A phenylalanine in a short helix near the end of the chain marks this site on an FTP domain-containing protein from Chitinophagaceae. An 85-residue helical minibinder gathers around its ring and reaches across the neighboring strands and loops. Every structure here is a model, and every change in binding is computed, not measured.

The target sequence is: MRSLFTTLLFCLLLGMAQAQSPCEKIKYLDKLAMAPGELPIQDFKRFDYNQIPDSVKARLQSEIIKETSAAFFKSLQVKSVKYLDSAINEKLFSPVVVYDTDNNPVNFIYVIFYEMQFKGNIPFVFKLEIKQNGELLKKGQFEGIVDQKKKIIPCTKALSIAATDKEAPITKPGDIYIYYNQNFKTIVWQIMEADNTTSDSQHVTVINVFDGEILERNEFLKGMSEFDNDQ

The starting binder is: MSERARRYLRKLIAALERALARLEASGDDSGNNRQLIEFLRKHIPGLKEMLERGRIDKDSPAYQFVVYDFDSNPGLNLQVFRLAR

Backbone model:
């Protein structure tokens, strides 16, 4: 009995160590992602997708299908919606003007977070910004995500690529993200070095999910916990 | 303010200033570039003030930028340091 219990406990510990891979807890951009030039998150309000007017939804559907396909649109699942109306958020965090693709100023946007599945089993979130009338705020927001038949490298392969990188290896990975990167116009694995409290930054490796190309080697500045504890 | 928070702010402000200078020198008149320039111009002064005073004001736009926009948004964080290189 004790020998069997000790053996079962040891197996549990071995399984737990193997399950500590960052790939067991892939992070998605399910918070509002602020690209540079986007308004602060605190100015964005939650909105119920079902309260978006039917005419706006119809225009949005037409705009998406035009750039993609009906099958692609049907594959999208709404996760959440936020909005910004800069005309009523005067005091704040929002003096920044939002511009569309044609450089016209825009006072109102919906931000729709979609969840989609590649190959039926790899969920990720991307955002879509639309004008009040349902037009896409910016064109080309679907580049790199339309062809859902493309194979993506698995998370464990991405970890191996980052760990064996000759320029800036990440051998002790921490958080890992999958998301659409507007700069590279593709879906990326973003692999963070494990957080070390004695360092001011974490090395970051960004990898194209479709071919394993390292797109970027950089640093992620850290210090957030000091801000939360100062008061 | 802790010394780690001060080092964080110094590095962040320096990176944001280099990124802004790069964008302003680029000649790119696109709406996205203008939005990014305006965003950086908005937040850099408040971060400098926070560092100079040595106190974190959780009600300030500068705190909101760090906590909710920059640190929680890996795309933004990486883009700033890409521009600052």
């Amino acid at each position: 009995m004790r020998s069997l219990f000790t053996t079962l406990l040891f197996c549990l510990l071995l399984g737990m160590a193997q399950a500590q891979s960052p790939c067991e807890k892939i992070k998605y951009l399910d918070k509002l992602a602020m690209a540079p030039g986007e308004l602060p998150i605190q100015d964005f309000k939650r909105f119920d997708y079902n309260q978006i007017p039917d005419s706006v939804k119809a225009r949005l559907q037409s705009e998406i299908i035009k750039e993609t396909s009906a099958a692609f649109f049907k594959s999208l699942q709404v996760k959440s919606v936020k909005y910004l109306d800069s005309a009523i958020n005067e005091k704040l965090f929002s003096p920044v003007v939002v511009y569309d693709t044609d450089n016209n100023p825009v006072n109102f946007i919906y931000v729709i977070f979609y969840e989609m599945q590649f190959k039926g089993n790899i969920p990720f979130v991307f955002k879509l910004e639309i004008k009040q009338n349902g037009e896409l705020l910016k064109k080309g927001q679907f580049e790199g995500i339309v062809d859902q038949k493309k194979k993506i490298i698995p998370c464990t392969k991405a970890l191996s690529i980052a760990a064996t990188d000759k320029e800036a290896p990440i051998t002790k990975p921490g958080d890992i993200y999958i998301y659409y990167n507007q700069n590279f116009k593709t879906i990326v694995w973003q692999i963070m070095e494990a957080d070390n409290t004695t360092s001011d930054s974490q090395h970051v490796t960004v990898i194209n999910v479709f071919d394993g190309e390292i797109l970027e080697r950089n640093e992620f500045l850290k210090g957030m916990s000091e801000f939360d504890n100062d008061q | 303010m802790s010394e780690r928070a001060r080092r964080y702010l110094r590095k962040l402000i320096a990176a944001l200033e280099r990124a802004l200078a790069r964008l302003e020198a680029s000649g790119d008149d696109s709406g996205n570039n203008r939005q990014l320039i305006e965003f950086l111009r908005k937040h850099i002064p408040g971060l400098k003030e926070m560092l100079e005073r040595g106190r974190i004001d959780k009600d300030s736009p500068a705190y909101q930028f760090v906590v909710y926009d920059f640190d929680s948004n890996p795309g933004l964080n990486l883009q700033v340091f890409r521009l600052a290189r």

At the outset that phenylalanine, target Phe227, meets binder Tyr8, Leu9, Met50, Ile56, Tyr63 and Val66. The binder's fourth helix lies along target Asn218, Phe220 and Leu221. Each round modifies the best design so far, and its substitutions are kept only if the result ranks higher.

Round 1 changes lysine 42 to glutamate, tyrosine 63 to lysine and asparagine 73 to glycine, and ranks about level with the start. Binder Tyr63 rests on target Phe227 and hydrogen-bonds to Asp228, whereas lysine only grazes that region. The binder shifts, and its Arg4 finds the backbone of target Ser199, perhaps offsetting the lost packing.

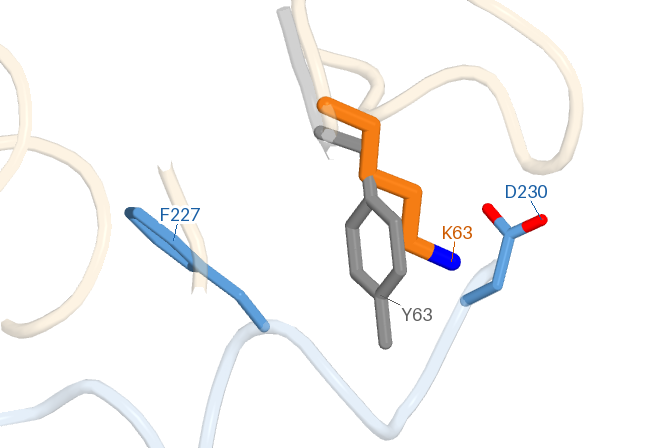
Tyrosine 63 to lysine near target Phe227 and Asp230, with the old binder laid onto the new pose, the old side chain gray, the new orange and target residues blue. Throughout, dashed lines are the polar contacts of just the one model drawn; only those that persist from model to model count as bonds in the text.

Round 2 takes glutamine 35 to arginine, aspartate 59 to glycine and phenylalanine 81 to arginine. It ranks lower. Binder Phe81 had leaned on target Leu221, a nonpolar neighbor that may suit arginine poorly, but the variant cannot be placed reliably, so the cause is uncertain.

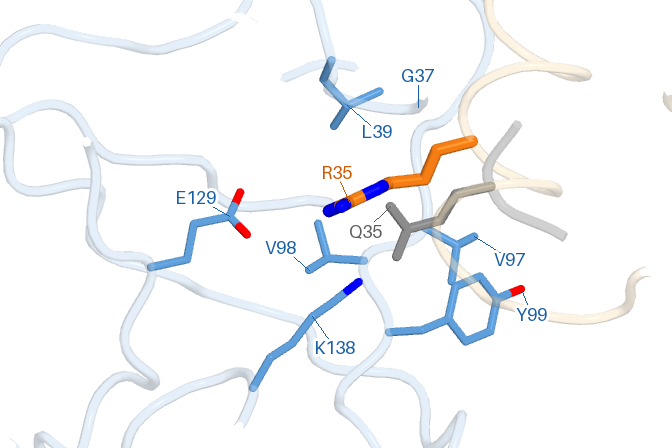
Glutamine 35 to arginine near target Leu39, Val97 and Tyr99.

Round 3, leucine 36 to phenylalanine alone, is predicted to be tolerated, without gain, and is not kept. In helix 2, the leucine skims target Pro36 and the ring skims Gly37, so the added bulk appears to find little to hold.

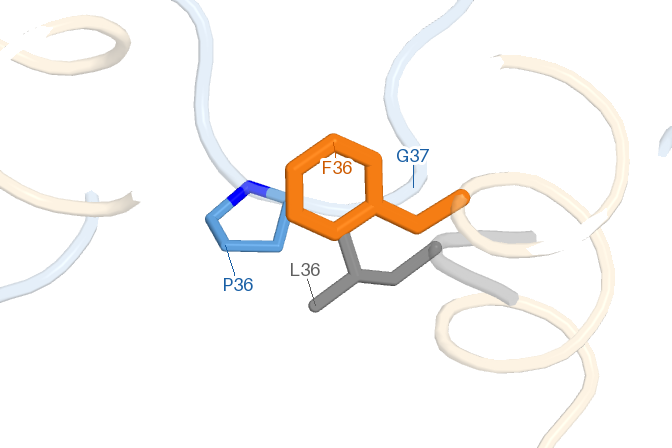
Leucine 36 to phenylalanine beside target Pro36 and Gly37.

In round 4, lysine 58 to proline, aspartate 69 to glutamate and phenylalanine 81 to tryptophan are together disfavored by the calculation. They replace the side chains that meet target Gln231 and Leu221 and lengthen an acid near target Gln42. No trustworthy complex emerges to show which matters.

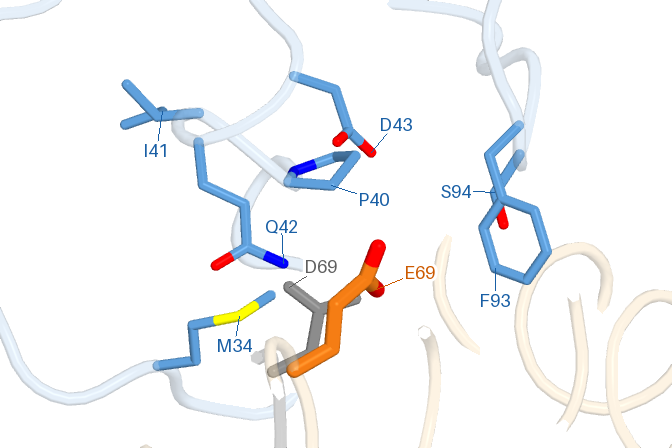
Aspartate 69 to glutamate near target Pro40, Gln42 and Asp43.

Round 5 converts arginine 4 to tyrosine, tyrosine 8 to asparagine and leucine 78 to histidine, and is predicted to bind worse. Binder Arg4 had paired with target Glu226, Tyr8 had covered target Leu221 through Gly223, and Leu78 had sat on target Val204. The new arrangement is uncertain, but giving up a salt bridge and nonpolar surface together is plausibly costly.

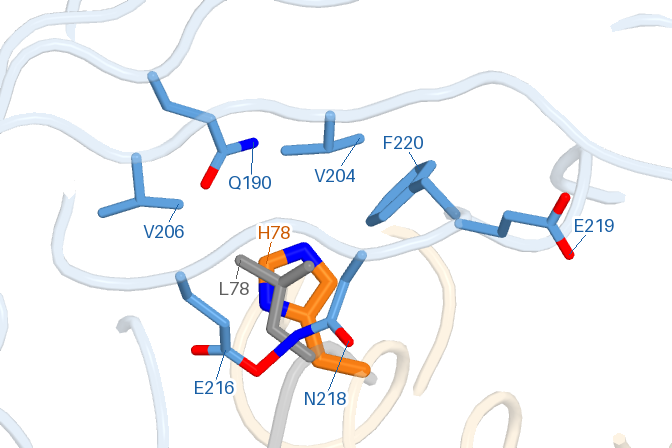
Leucine 78 to histidine among target Val204, Asn218 and Phe220.

Round 6 combines leucine 36 to valine, leucine 76 to phenylalanine and leucine 78 to lysine. The design ranks lower and has no dependable binding geometry. A charge placed where binder Leu78 meets target Val204 is a reasonable suspect, though it is not tested alone.

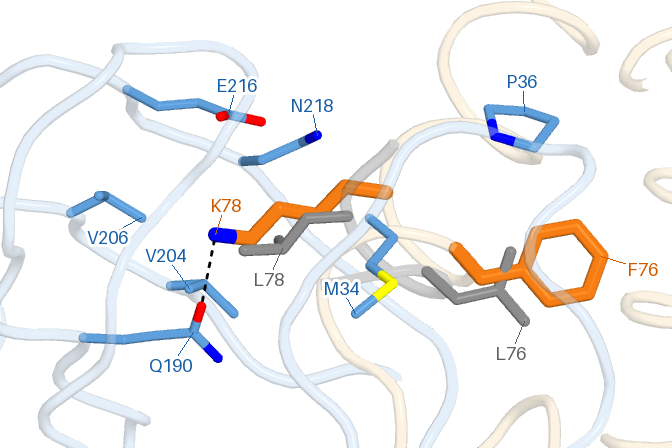
Leucine 78 to lysine and leucine 76 to phenylalanine near target Met34, Val204 and Asn218.

Round 7 changes asparagine 32 to tyrosine, tyrosine 68 to arginine and proline 74 to isoleucine. It ranks higher, and all three are carried forward. Binder Arg68 forms a salt bridge with target Asp43, where tyrosine had no lasting contact. Position 74, in helix 4, leaves target Leu29 for Tyr177 and Phe220, whose rings suit a branched hydrocarbon. Binder Tyr32 forfeits a hydrogen bond to target Lys138. How the gain is shared is unknown.

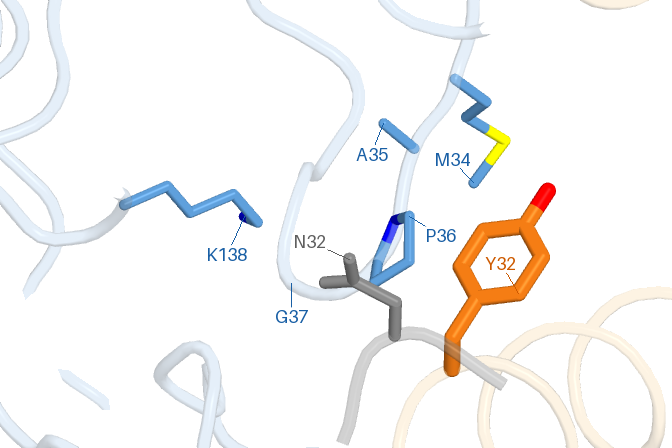
Asparagine 32 to tyrosine near target Gly37 and Lys138.

Round 8, with glutamine 35 to histidine, glutamate 38 to leucine and isoleucine 74 to arginine, is predicted to be damaging. In the best design so far, binder Gln35 hydrogen-bonds to the backbone of target Val97, and binder Ile74 lies against aromatic rings. Disturbing either could be responsible, but the variant's placement is too doubtful to tell.

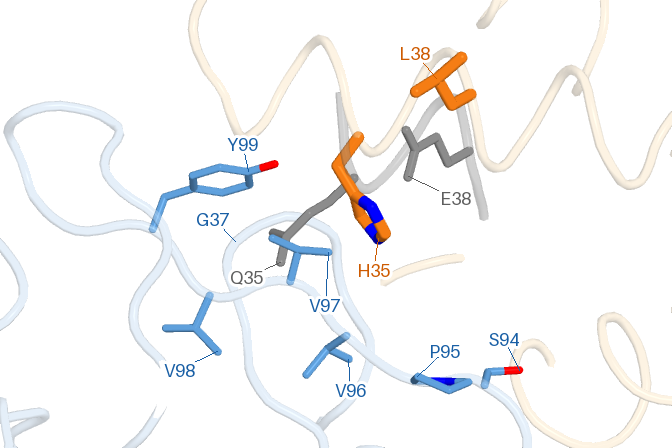
Glutamine 35 to histidine and glutamate 38 to leucine along target Ser94 to Tyr99.

Round 9 brings leucine 36 to phenylalanine, aspartate 69 to valine and phenylalanine 81 to asparagine. It ranks far higher and becomes the best design so far. Binder Phe36 now reaches target Leu39. Binder Val69 trades a hydrogen bond with target Gln42 for nonpolar contact with Pro40 and Phe93. Binder Asn81 stays against target Leu221 while its amide bonds to the backbone of Glu219. Since Phe36 made no difference in round 3, any benefit from it probably depends on the other changes.

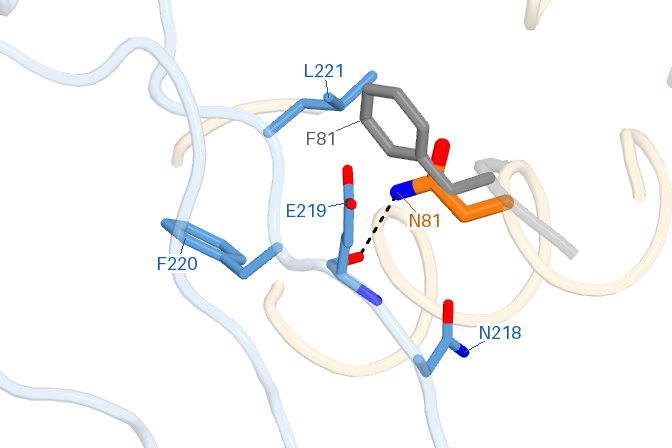
Phenylalanine 81 to asparagine beside target Glu219 and Leu221.

In round 10, arginine 4 to aspartate, alanine 15 to phenylalanine and asparagine 73 to arginine yield a design predicted to bind far worse. Aspartate loses the arginine's hold on target Phe227 and the Thr197 backbone, and binder Lys11 loses its salt bridge to target Glu219. The new phenylalanine and arginine touch target Leu221 and Ala33 respectively, apparently without compensating.

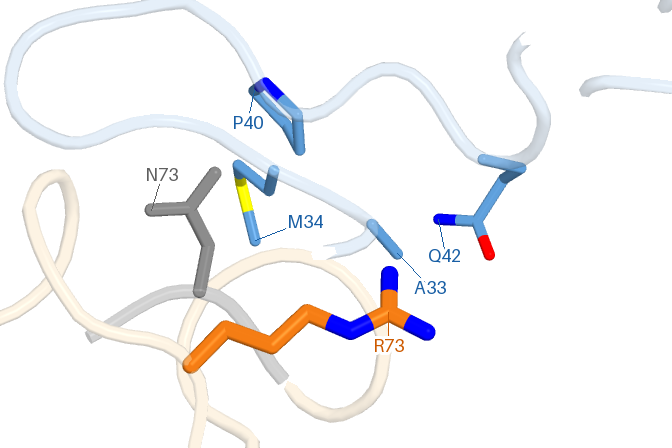
Asparagine 73 to arginine near target Ala33, Met34 and Pro40.

Round 11 makes one substitution, isoleucine 74 to aspartate, which ranks lower. The aspartate still touches target Phe220 and gains a hydrogen bond to Tyr177. That bond probably cannot repay the cost of stripping water from a carboxylate between aromatic rings.

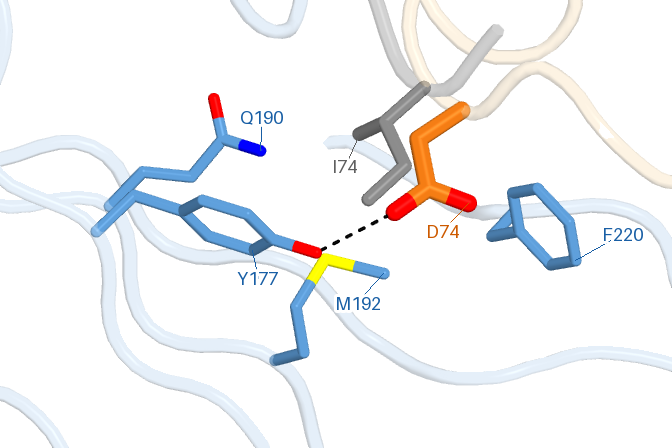
Isoleucine 74 to aspartate among target Tyr177, Met192 and Phe220.

Round 12 changes glutamine 35 to methionine, arginine 82 to serine and arginine 85 to lysine, and the calculation strongly disfavors it. Methionine keeps contact with target Leu39 but, lacking an amide, loses the bond to the Val97 backbone. Serine reduces the salt bridge with target Glu216 to a hydrogen bond. Lysine preserves the bond to target Arg217, making the first two substitutions the likelier causes.

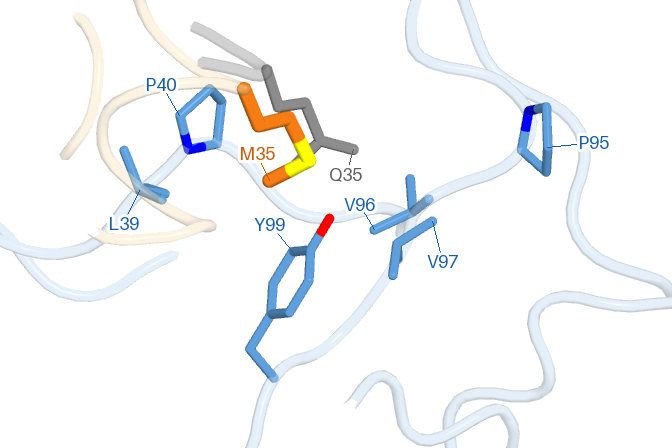
Glutamine 35 to methionine near target Leu39, Val96 and Val97.

Round 13 takes arginine 34 to tyrosine, tyrosine 63 to arginine and asparagine 73 to methionine. The result ranks lower. Position 63 exchanges packing against target Met224 for hydrogen bonds to the backbone of Phe227 and Asp228, while binder Met73 reaches target Met34. Binder Arg4, Tyr8 and Tyr32 each lose some packing, which may outweigh these additions.

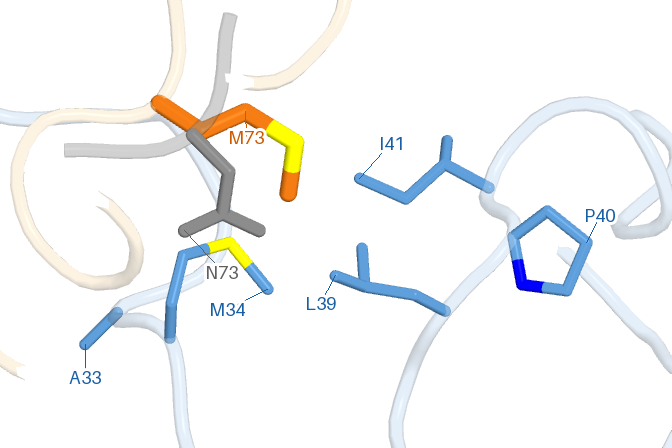
Asparagine 73 to methionine near target Met34 and Pro40.

In round 14, phenylalanine 39 to methionine, valine 66 to phenylalanine and asparagine 77 to methionine are predicted to be damaging. All three new side chains touch the target, but binder Met77 cannot reproduce the asparagine's hydrogen bond to the backbone of target Leu221. As in round 12, losing an amide may be part of the cost.

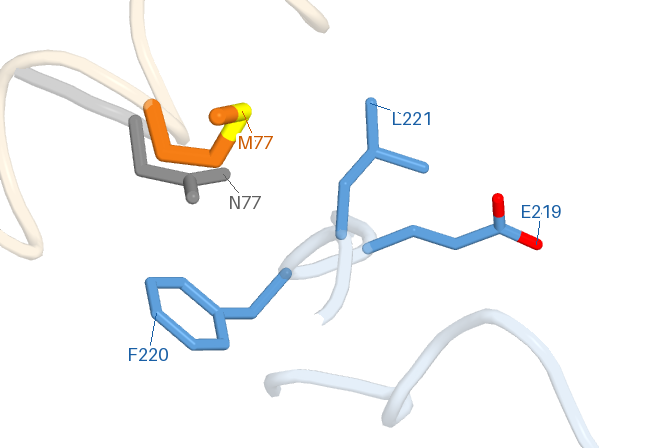
Asparagine 77 to methionine beside target Phe220 and Leu221.

Round 15 changes only leucine 76 to phenylalanine, which is predicted to be advantageous and is kept. The leucine had scarcely reached target Pro40, while the ring settles against it, a common pairing of aromatic and proline rings. Binder Ile74 also gains contact with target Met192. The same substitution was in round 6, where its companions or the earlier background may have masked its value.

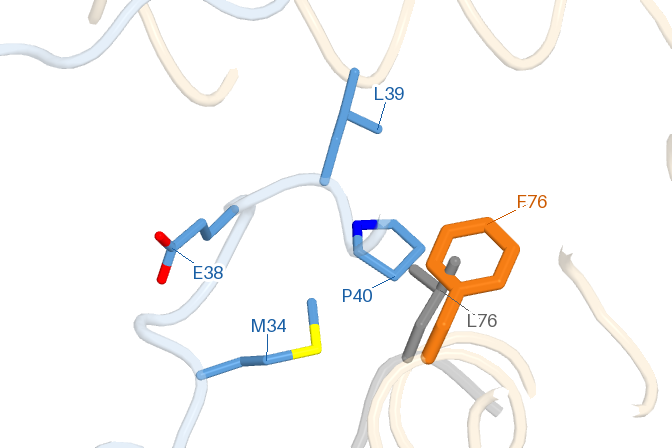
Leucine 76 to phenylalanine near target Met34 and Pro40.

Round 16 converts valine 67 to methionine, phenylalanine 70 to tyrosine and arginine 85 to histidine, and ranks lower. Binder Met67 gains contact with target Met224, and Tyr70 remains on target Leu221. The shorter histidine loses the hydrogen bond to the backbone of target Arg217, possibly loosening that end of the binder.

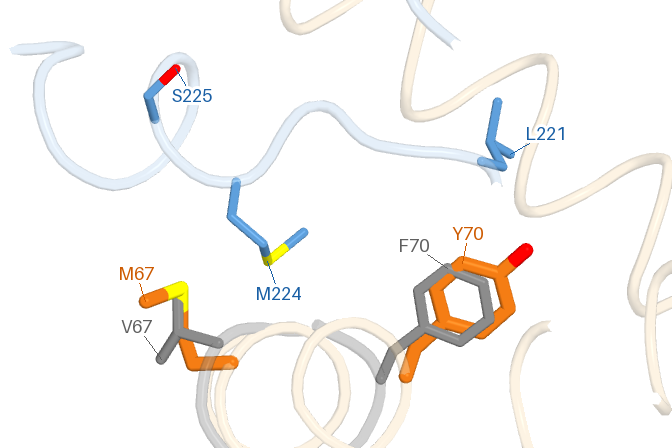
Valine 67 to methionine and phenylalanine 70 to tyrosine near target Leu221 and Met224.

Round 17, with alanine 5 to lysine, phenylalanine 36 to methionine and phenylalanine 39 to histidine, is disfavored by the calculation. Both phenylalanines had pressed on target Leu39, and neither replacement does. Helix 2 also loses contacts with target Phe93, which the new lysine's reach to target Phe227 and Asp230 seems unable to offset.

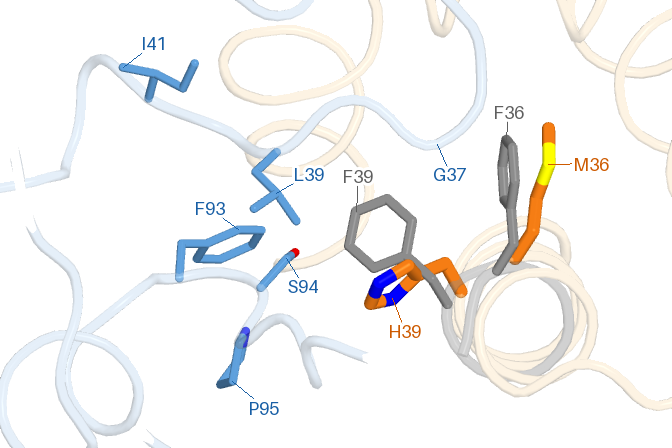
Phenylalanine 39 to histidine and phenylalanine 36 to methionine near target Leu39 and Phe93.

Round 18 changes glutamine 35 to glutamate, isoleucine 56 to lysine and lysine 58 to glutamate, and is predicted to bind worse. Glutamate resembles glutamine in shape but lacks its hydrogen-bond donor, which may be why it leaves target Leu39, Val96 and Val97 for Tyr99. Binder position 56 also gives up its packing against target Met224.

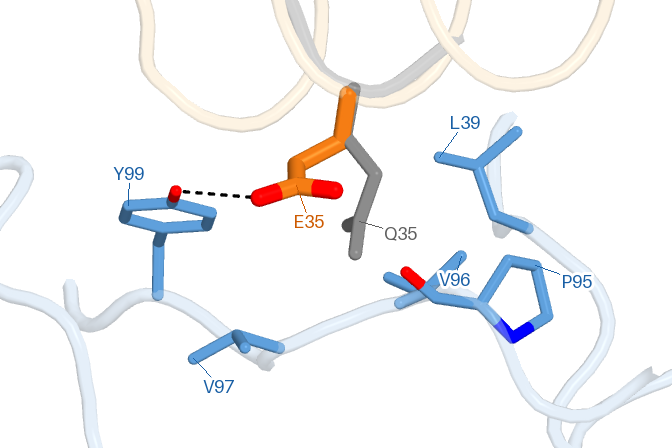
Glutamine 35 to glutamate near target Leu39, Val97 and Tyr99.

The best design overall comes from round 15 and ranks far higher than the start, with a confidently modelled interface. It carries Tyr32, Arg68 and Ile74 from round 7, Phe36, Val69 and Asn81 from round 9, and Phe76.

Its sequence is: MSERARRYLRKLIAALERALARLEASGDDSGYNRQFIEFLRKHIPGLKEMLERGRIDKDSPAYQFVVRVFDSNIGFNLQVNRLAR

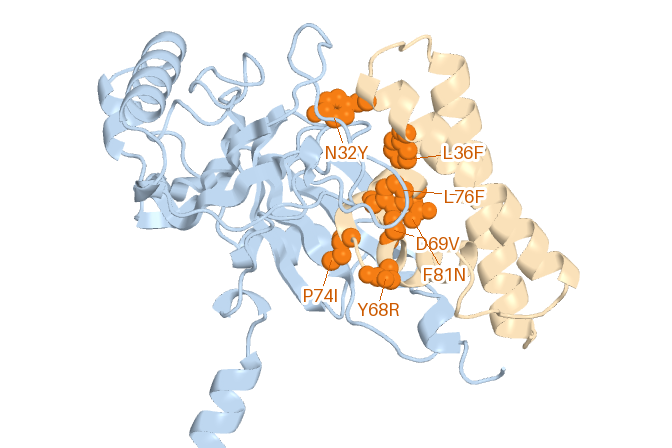
The whole final complex, with the target pale blue, the binder pale orange and side chains that differ from the start as orange spheres.

The predictions favor a binder that covers this target's nonpolar patches and hydrogen-bonds to the backbone beside them. The clearest evidence, from single substitutions, lies in helix 4: isoleucine over aspartate at position 74, against target Tyr177 and Phe220, and phenylalanine over leucine at 76, against target Pro40.

Grouped substitutions suggest the rest. Aromatic rings at binder positions 36 and 39 cover target Leu39, Tyr8 spans target Leu221 to Met224, and aliphatic side chains at 56, 69 and 78 meet target Met224, Phe93 and Val204. Amides at 35, 77 and 81 bond to the backbone of target Val97, Leu221 and Glu219, and arginines at 4, 82 and 85 engage target Phe227, Glu216 and Arg217. The calculation tends to disfavor designs that put charge at 74 or 78, replace the amides at 35 or 77, or sacrifice established contacts to add new ones elsewhere.